Mutating a nanobody against an Anaerovibrio DUF7768 protein

The starting design is a nanobody (VHH) with no dependable modelled position on its target, a DUF7768 domain-containing protein from Anaerovibrio. All structures and binding changes here come from computation, with no laboratory measurement.

Target, possibly one domain of the protein: MTKVYVASPLRGNIKANISKAQWYARFVMEVGYLPIAPHIYFTQFLRDYIPEERDKALEMNRELLAWCDQLWVFGSFISEGMRQEINFAKEAGMTIRYFTEELEEKHDI

Starting nanobody: QVQLVESGGGLVQAGGTLKLSCAASGSISSFVMLAWYRQAPGKQRELVASILRGGFQNYADSVKGRFTISKDNAENTLYLRMNSLKPEDTAVYYCKALDFRPGELIDYWGQGTQVTVSS

A model of the two together, with the target as the first chain:
Amino acid sequence: MTKVYVASPLRGNIKANISKAQWYARFVMEVGYLPIAPHIYFTQFLRDYIPEERDKALEMNRELLAWCDQLWVFGSFISEGMRQEINFAKEAGMTIRYFTEELEEKHDI
Amino acid sequence: QVQLVESGGGLVQAGGTLKLSCAASGSISSFVMLAWYRQAPGKQRELVASILRGGFQNYADSVKGRFTISKDNAENTLYLRMNSLKPEDTAVYYCKALDFRPGELIDYWGQGTQVTVSS
């Protein structure tokens, strides 16, 4: 089963961003892929505002991203963390797809 | 509210070809994804193929290279062309559409069409 890393913002309105990530993960599953959305999982037990806990989450995110087959990027805002994930995926030769928050695939990025 | 109606099922010999159609009561261009599922007797419903609004296609490993998903936005119809059919392809085939609404994803299902492949 193709593994898809779900990349979307966390910081800012964290509650709303987690809710959106849940929609994105559901969409990936409906397409027929395995969604990997660490920011909706790790935030269940790690606090992003605590530097040590954030650093641990980012480390675990990198391990999960390396395990995935594709990177799917959602939304118009690309955070620094997301930019690092995109750069990793490019260097690894992973398929990268970009979507709006309304799940329209973007083709001009 | 959108209704989906499948057609084109039937009995076919192994190695044969069928083309399934799924007619929508409204525009299919607004759906973020369209898909075909199947369910054999005593088995779970499984994804056969999916197509995104932008044209990206995905296939189950068991049908890859034999089946082709396509759509016609002008006719509001989803298709599944099935070549080199095998007895294990025998199932009820369902059309599915996935719609985006603020705060949720909503799916619509057809009633299904029977495909039977004789050895």

Residues are numbered sequentially along each chain, without an antibody numbering scheme. Each round mutates the parent, the best design so far.

Round 1. What do V32->L in the binder's CDR1 loop and L105->P in CDR3 do? Prediction: The variant ranks lower and is dropped. Neither design has a reliable pose, so contacts cannot say why.

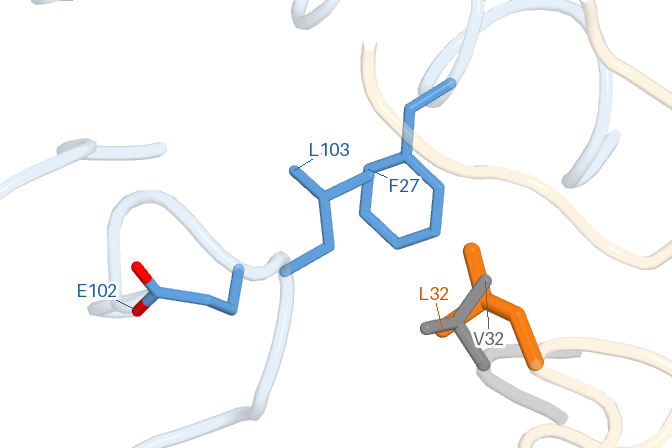
V32->L with target F27, E102 and L103; close-ups show old side chains in gray, new ones in orange and target residues in blue. The close-ups each come from a single predicted structure, whose polar contacts are dashed; the text counts only contacts that most of the models share.

Round 2. How do L98->R and E104->L fare in CDR3? Prediction: Computed binding goes down, and the parent stays. The loop gains positive charge, but its placement remains uncertain.

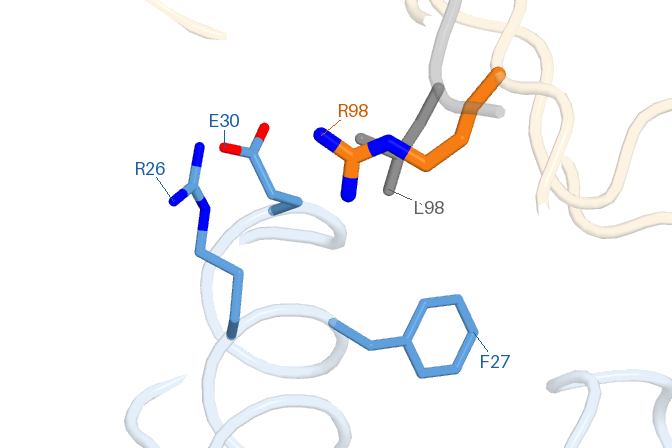
L98->R with target R26, F27 and E30.

Round 3. What about R53->I in CDR2? Prediction: It ranks lower and is discarded. A charged side chain becomes hydrophobic, again with no trustworthy contacts to interpret.

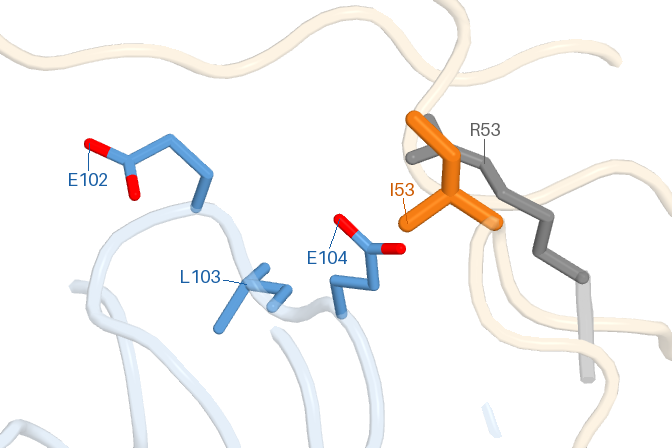
R53->I with target E102, L103 and E104.

Round 4. What follows from L98->E and G103->Y in CDR3? Prediction: The pair is expected to impair binding, so the starting design remains the parent. Adding an acid and an aromatic ring leaves the pose unresolved.

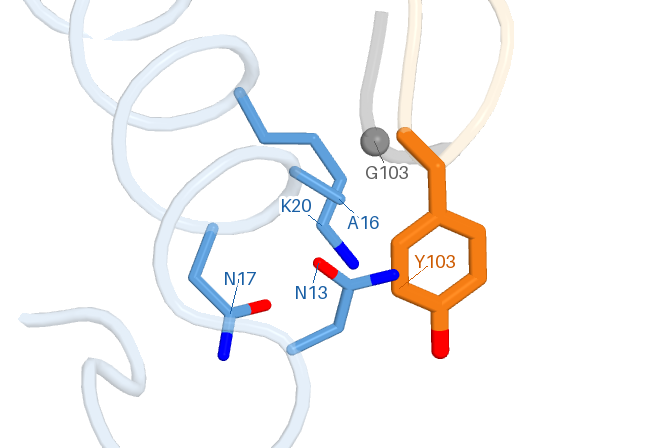
G103->Y with target N13, A16, N17 and K20, the old binder overlaid on the new pose.

Round 5. How does CDR2 respond to G54->S and N58->Q? Prediction: The modelled interface improves, and both mutations are kept. A credible pose appears, with S54 hydrogen-bonding to target E105 and lying against H107, and Q58 resting on target Y33. These polar side chains may anchor the binder on the target's loops, though their contributions cannot be separated.

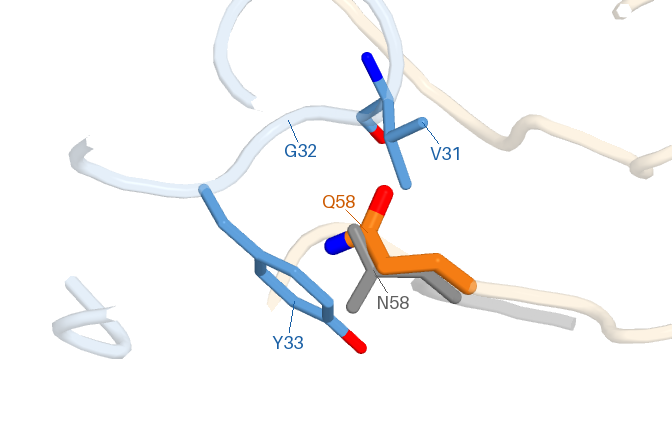
N58->Q with target V31, G32 and Y33.

Round 6. What does L105->F do in CDR3? Prediction: Computed binding goes up, giving a new parent. Leucine touched only target R26, whereas phenylalanine also reaches W23, F27 and L103. Its broad nonpolar ring probably covers this largely hydrophobic helix-and-loop patch better.

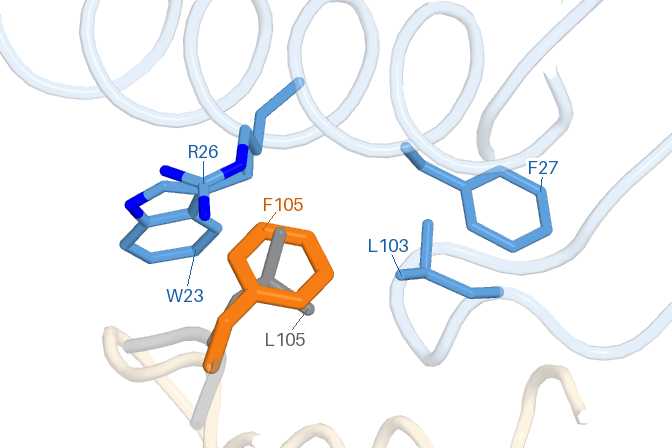
L105->F with target W23, R26, F27 and L103.

Round 7. How do F56->W and Q58->E fare in CDR2? Prediction: The variant ranks far lower and is dropped. F56 lay against target Y33 and R97, but W56 keeps only R97. E58 stays on Y33 and adds a hydrogen bond to it, while binder D107 gains a salt bridge to target R26. The bulkier ring or the new charge may cost more than those bonds return.

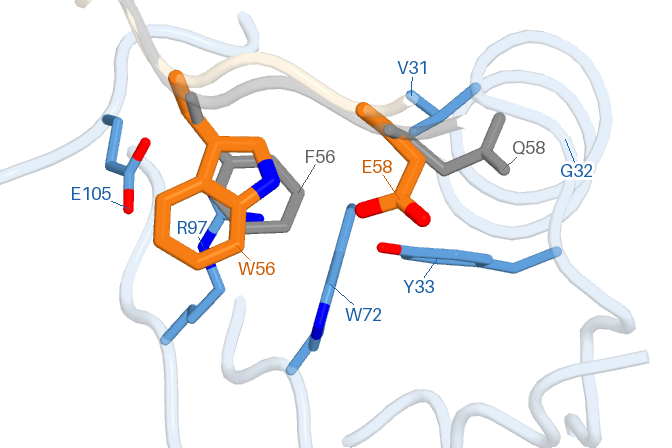
F56->W and Q58->E with target Y33, W72 and R97.

Round 8. What happens with G103->T in CDR3? Prediction: It is expected to impair binding, and the parent stands. Glycine only grazed target W23, while threonine presses against it. The extra contact may come at the expense of a backbone shape that glycine adopts more easily.

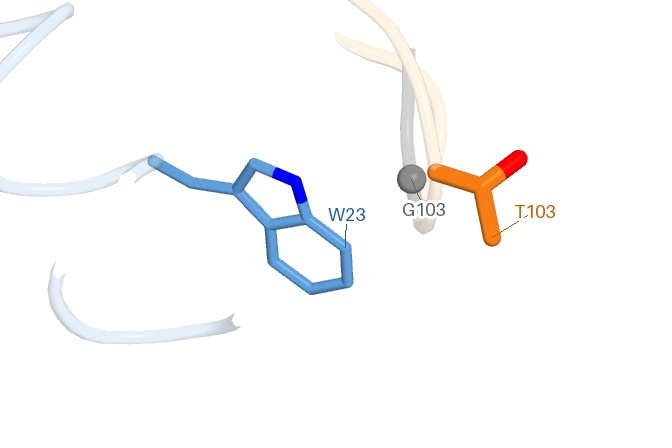
G103->T with target W23.

Round 9. What comes of M33->H in CDR1 with F56->D in CDR2? Prediction: The modelled interface deteriorates sharply, and neither is kept. M33 had rested on target E30 and V31, and F56 on Y33 and R97. With both nonpolar side chains made polar, the pose becomes unreliable. Either swap could be responsible.

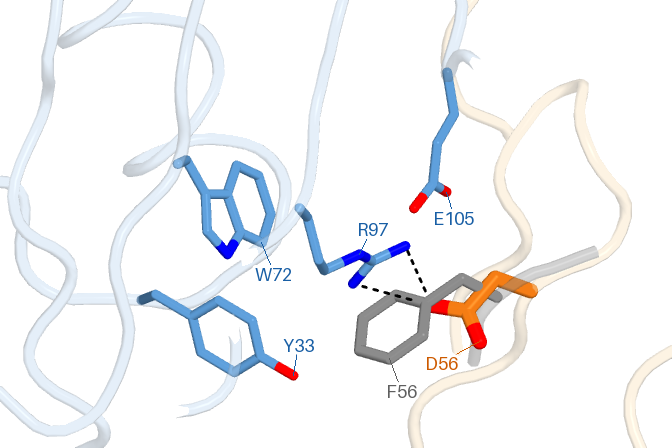
F56->D with target Y33, W72, R97 and E105.

Round 10. What do S54->L and Q58->N do in CDR2? Prediction: The pair ranks lower and is set aside. Leucine cannot make serine's hydrogen bond to target E105 and touches H107 instead. N58 stays on target Y33 and gains a hydrogen bond to the V31 backbone. Losing the E105 bond is a plausible but unisolated cause.

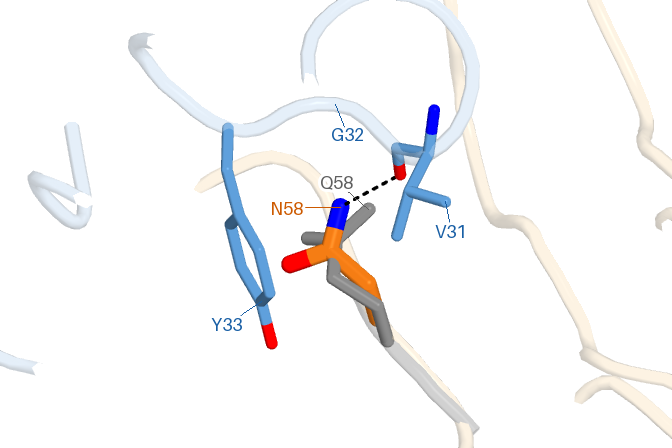
Q58->N with target V31, G32 and Y33.

Round 11. How does M33->L fare in CDR1? Prediction: It is expected to improve binding and joins the parent. Like methionine, leucine sits on target E30 and V31, and binder Q58 now reaches V31 too. The shorter, less flexible hydrophobic side chain may seat the binder more snugly on this helix.

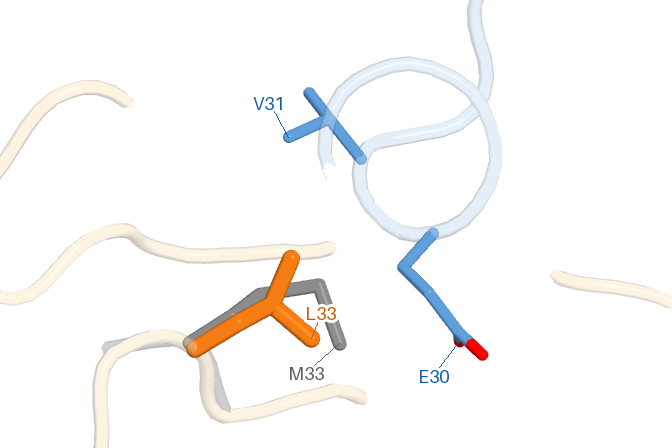
M33->L with target E30 and V31.

Round 12. What about S50->R in CDR2 with F105->T in CDR3? Prediction: Computed binding goes down steeply, so the parent stays. S50 had hydrogen-bonded to the target V31 backbone, and F105 had covered the W23 patch. No dependable pose remains. Arginine may be too long for the first site, threonine too small for the second, or both.

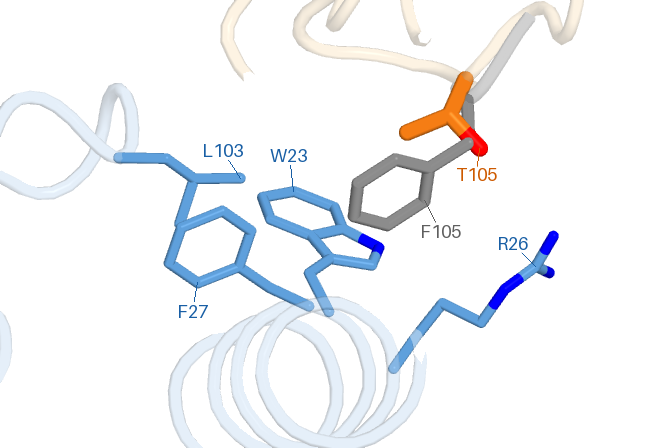
F105->T with target W23, R26, F27 and L103, the variant overlaid on the earlier pose.

Round 13. What does F56->Y do in CDR2? Prediction: It ranks about level with the parent, which is retained. Tyrosine keeps the contacts with target Y33 and R97, adds W72 and hydrogen-bonds to Y33. The site seems to accept a similar ring without rewarding the hydroxyl.

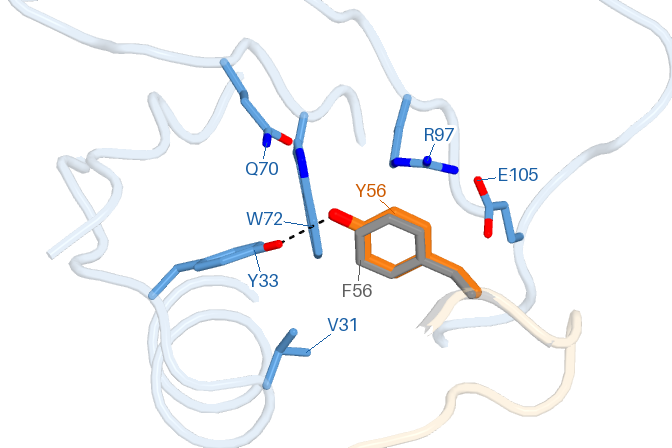
F56->Y with target Y33, W72 and R97.

Round 14. How does CDR2 take L52->H and S54->T? Prediction: The variant ranks much lower and is discarded. L52 had nestled against target F27 and F99, and S54 had bonded to E105, but the pose is now uncertain. Polar histidine may suit those rings poorly, or threonine's methyl may crowd its site.

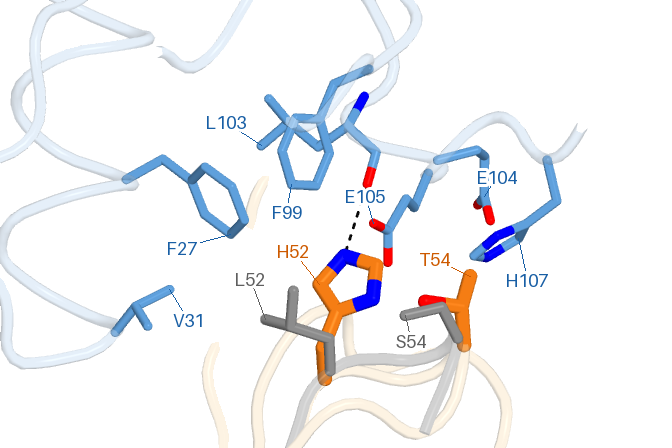
L52->H and S54->T with target F27, F99 and E105.

Round 15. What follows from L33->N in CDR1 and R53->H in CDR2? Prediction: The pair is expected to impair binding severely and is dropped. The binder shifts pose. N33 finds no lasting partner in place of target E30 and V31. H53 merely brushes E30, where R53 formed a salt bridge with target E104. Both lost packing and lost charge pairing could contribute.

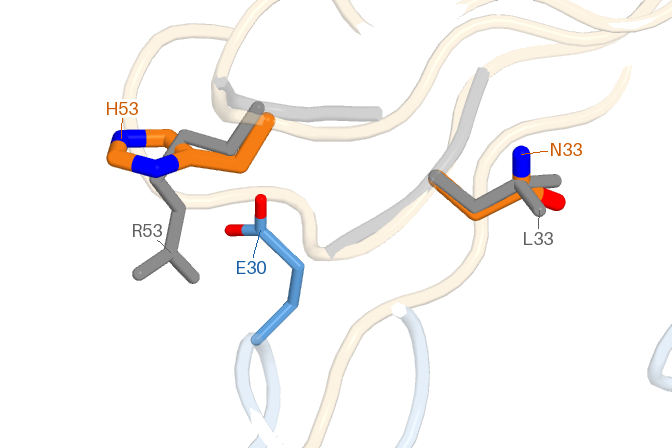
R53->H and L33->N with target E30, the old binder overlaid on the new pose.

Round 16. What happens with F100->L in CDR3? Prediction: The modelled interface deteriorates greatly, and F100 stays. Leucine keeps target E102 and L103 but loses W23. Binder V32 also loses target L103, while binder D107 moves away from the like-charged target E30. The larger ring probably bridges helix and loop in a way leucine cannot.

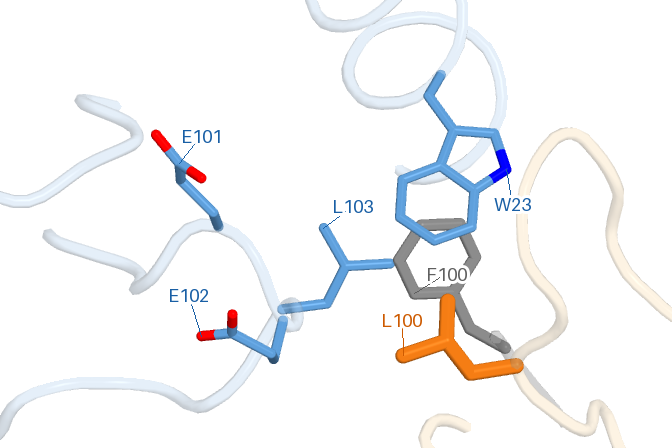
F100->L with target W23, E101, E102 and L103.

Round 17. How do L52->I in CDR2 and D107->S in CDR3 fare? Prediction: They rank far lower, leaving the parent unchanged. In a different pose, I52 meets target W23, R26 and E30 in place of F27 and F99. S107 removes the acid near target E30 but makes no stable contact. Isoleucine's earlier branching may fit the original site badly, though the effects are entangled.

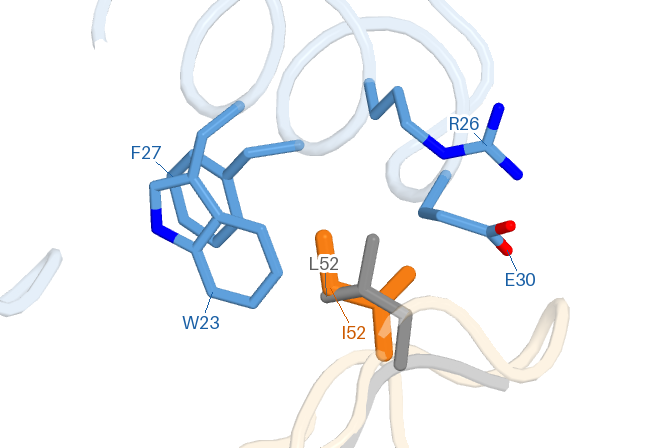
L52->I with target W23, R26, F27 and E30, the old binder overlaid on the new pose.

Round 18. What does F105->Y do in CDR3? Prediction: Computed binding goes down sharply, and F105 is retained. Tyrosine keeps target W23, R26, F27 and L103 and adds a hydrogen bond to the W23 backbone. These contacts do not explain the drop, although fitting a hydroxyl into a snug nonpolar site may be costly.

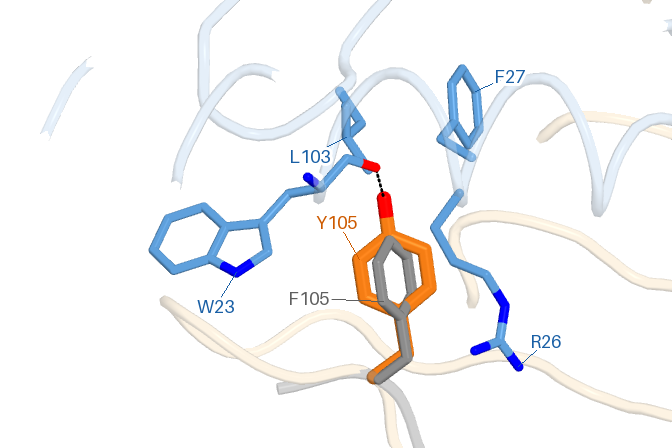
F105->Y with target W23, R26, F27 and L103.

Round 19. What comes of R53->K in CDR2 with P102->G in CDR3? Prediction: The modelled interface improves, and both are carried forward. Lysine preserves the salt bridge to target E104. P102 only skimmed target W23, and G102 has no persistent contact. A more flexible CDR3 might help, but the contacts reveal no clear cause and neither mutation is tested alone.

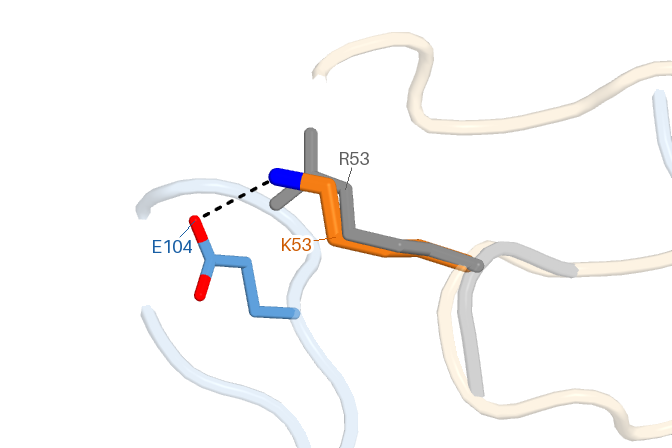
R53->K with target E104.

The best design is the round 19 variant, carrying M33->L, R53->K, G54->S, N58->Q, P102->G and L105->F. It ranks far above the start and has a confidently predicted interface.

Final nanobody: QVQLVESGGGLVQAGGTLKLSCAASGSISSFVLLAWYRQAPGKQRELVASILKSGFQQYADSVKGRFTISKDNAENTLYLRMNSLKPEDTAVYYCKALDFRGGEFIDYWGQGTQVTVSS

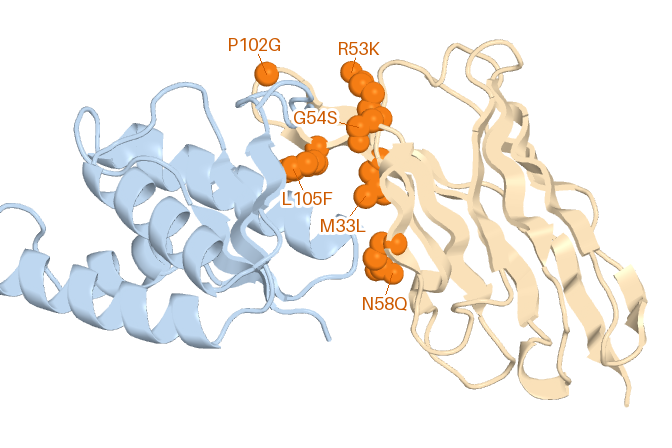
The final complex, with the target pale blue, the binder pale orange and side chains that differ from the start as orange spheres.

What does this target want from a binder? The predictions favor nonpolar cover for its W23, F27 and L103 patch, best supported by phenylalanine at binder positions 100 and 105. Binder V32 adds to that cover, and the backbone of G103 hydrogen-bonds to target W23. They also favor leucine at 33 against target E30 and V31, and phenylalanine or tyrosine at 56 against target Y33 and R97. Binder L52 rests on target F27 and F99, and L98 on E30.

Around this packing, the final model pairs binder K53 with target E104, and K96 with E30. Small polar S54 bonds to target E105, while S50 and Q58 bond to the V31 backbone. Binder D107 remains near the like-charged E30, with its removal never tested alone.

The predictions argue against leucine at binder position 100, threonine at 103 and tyrosine at 105. Less certainly, since these came in pairs, they disfavor polar replacements at 33 and 52, tryptophan or aspartate at 56, and larger side chains at 50 and 54. An added hydrogen bond alone is no assurance of better computed binding.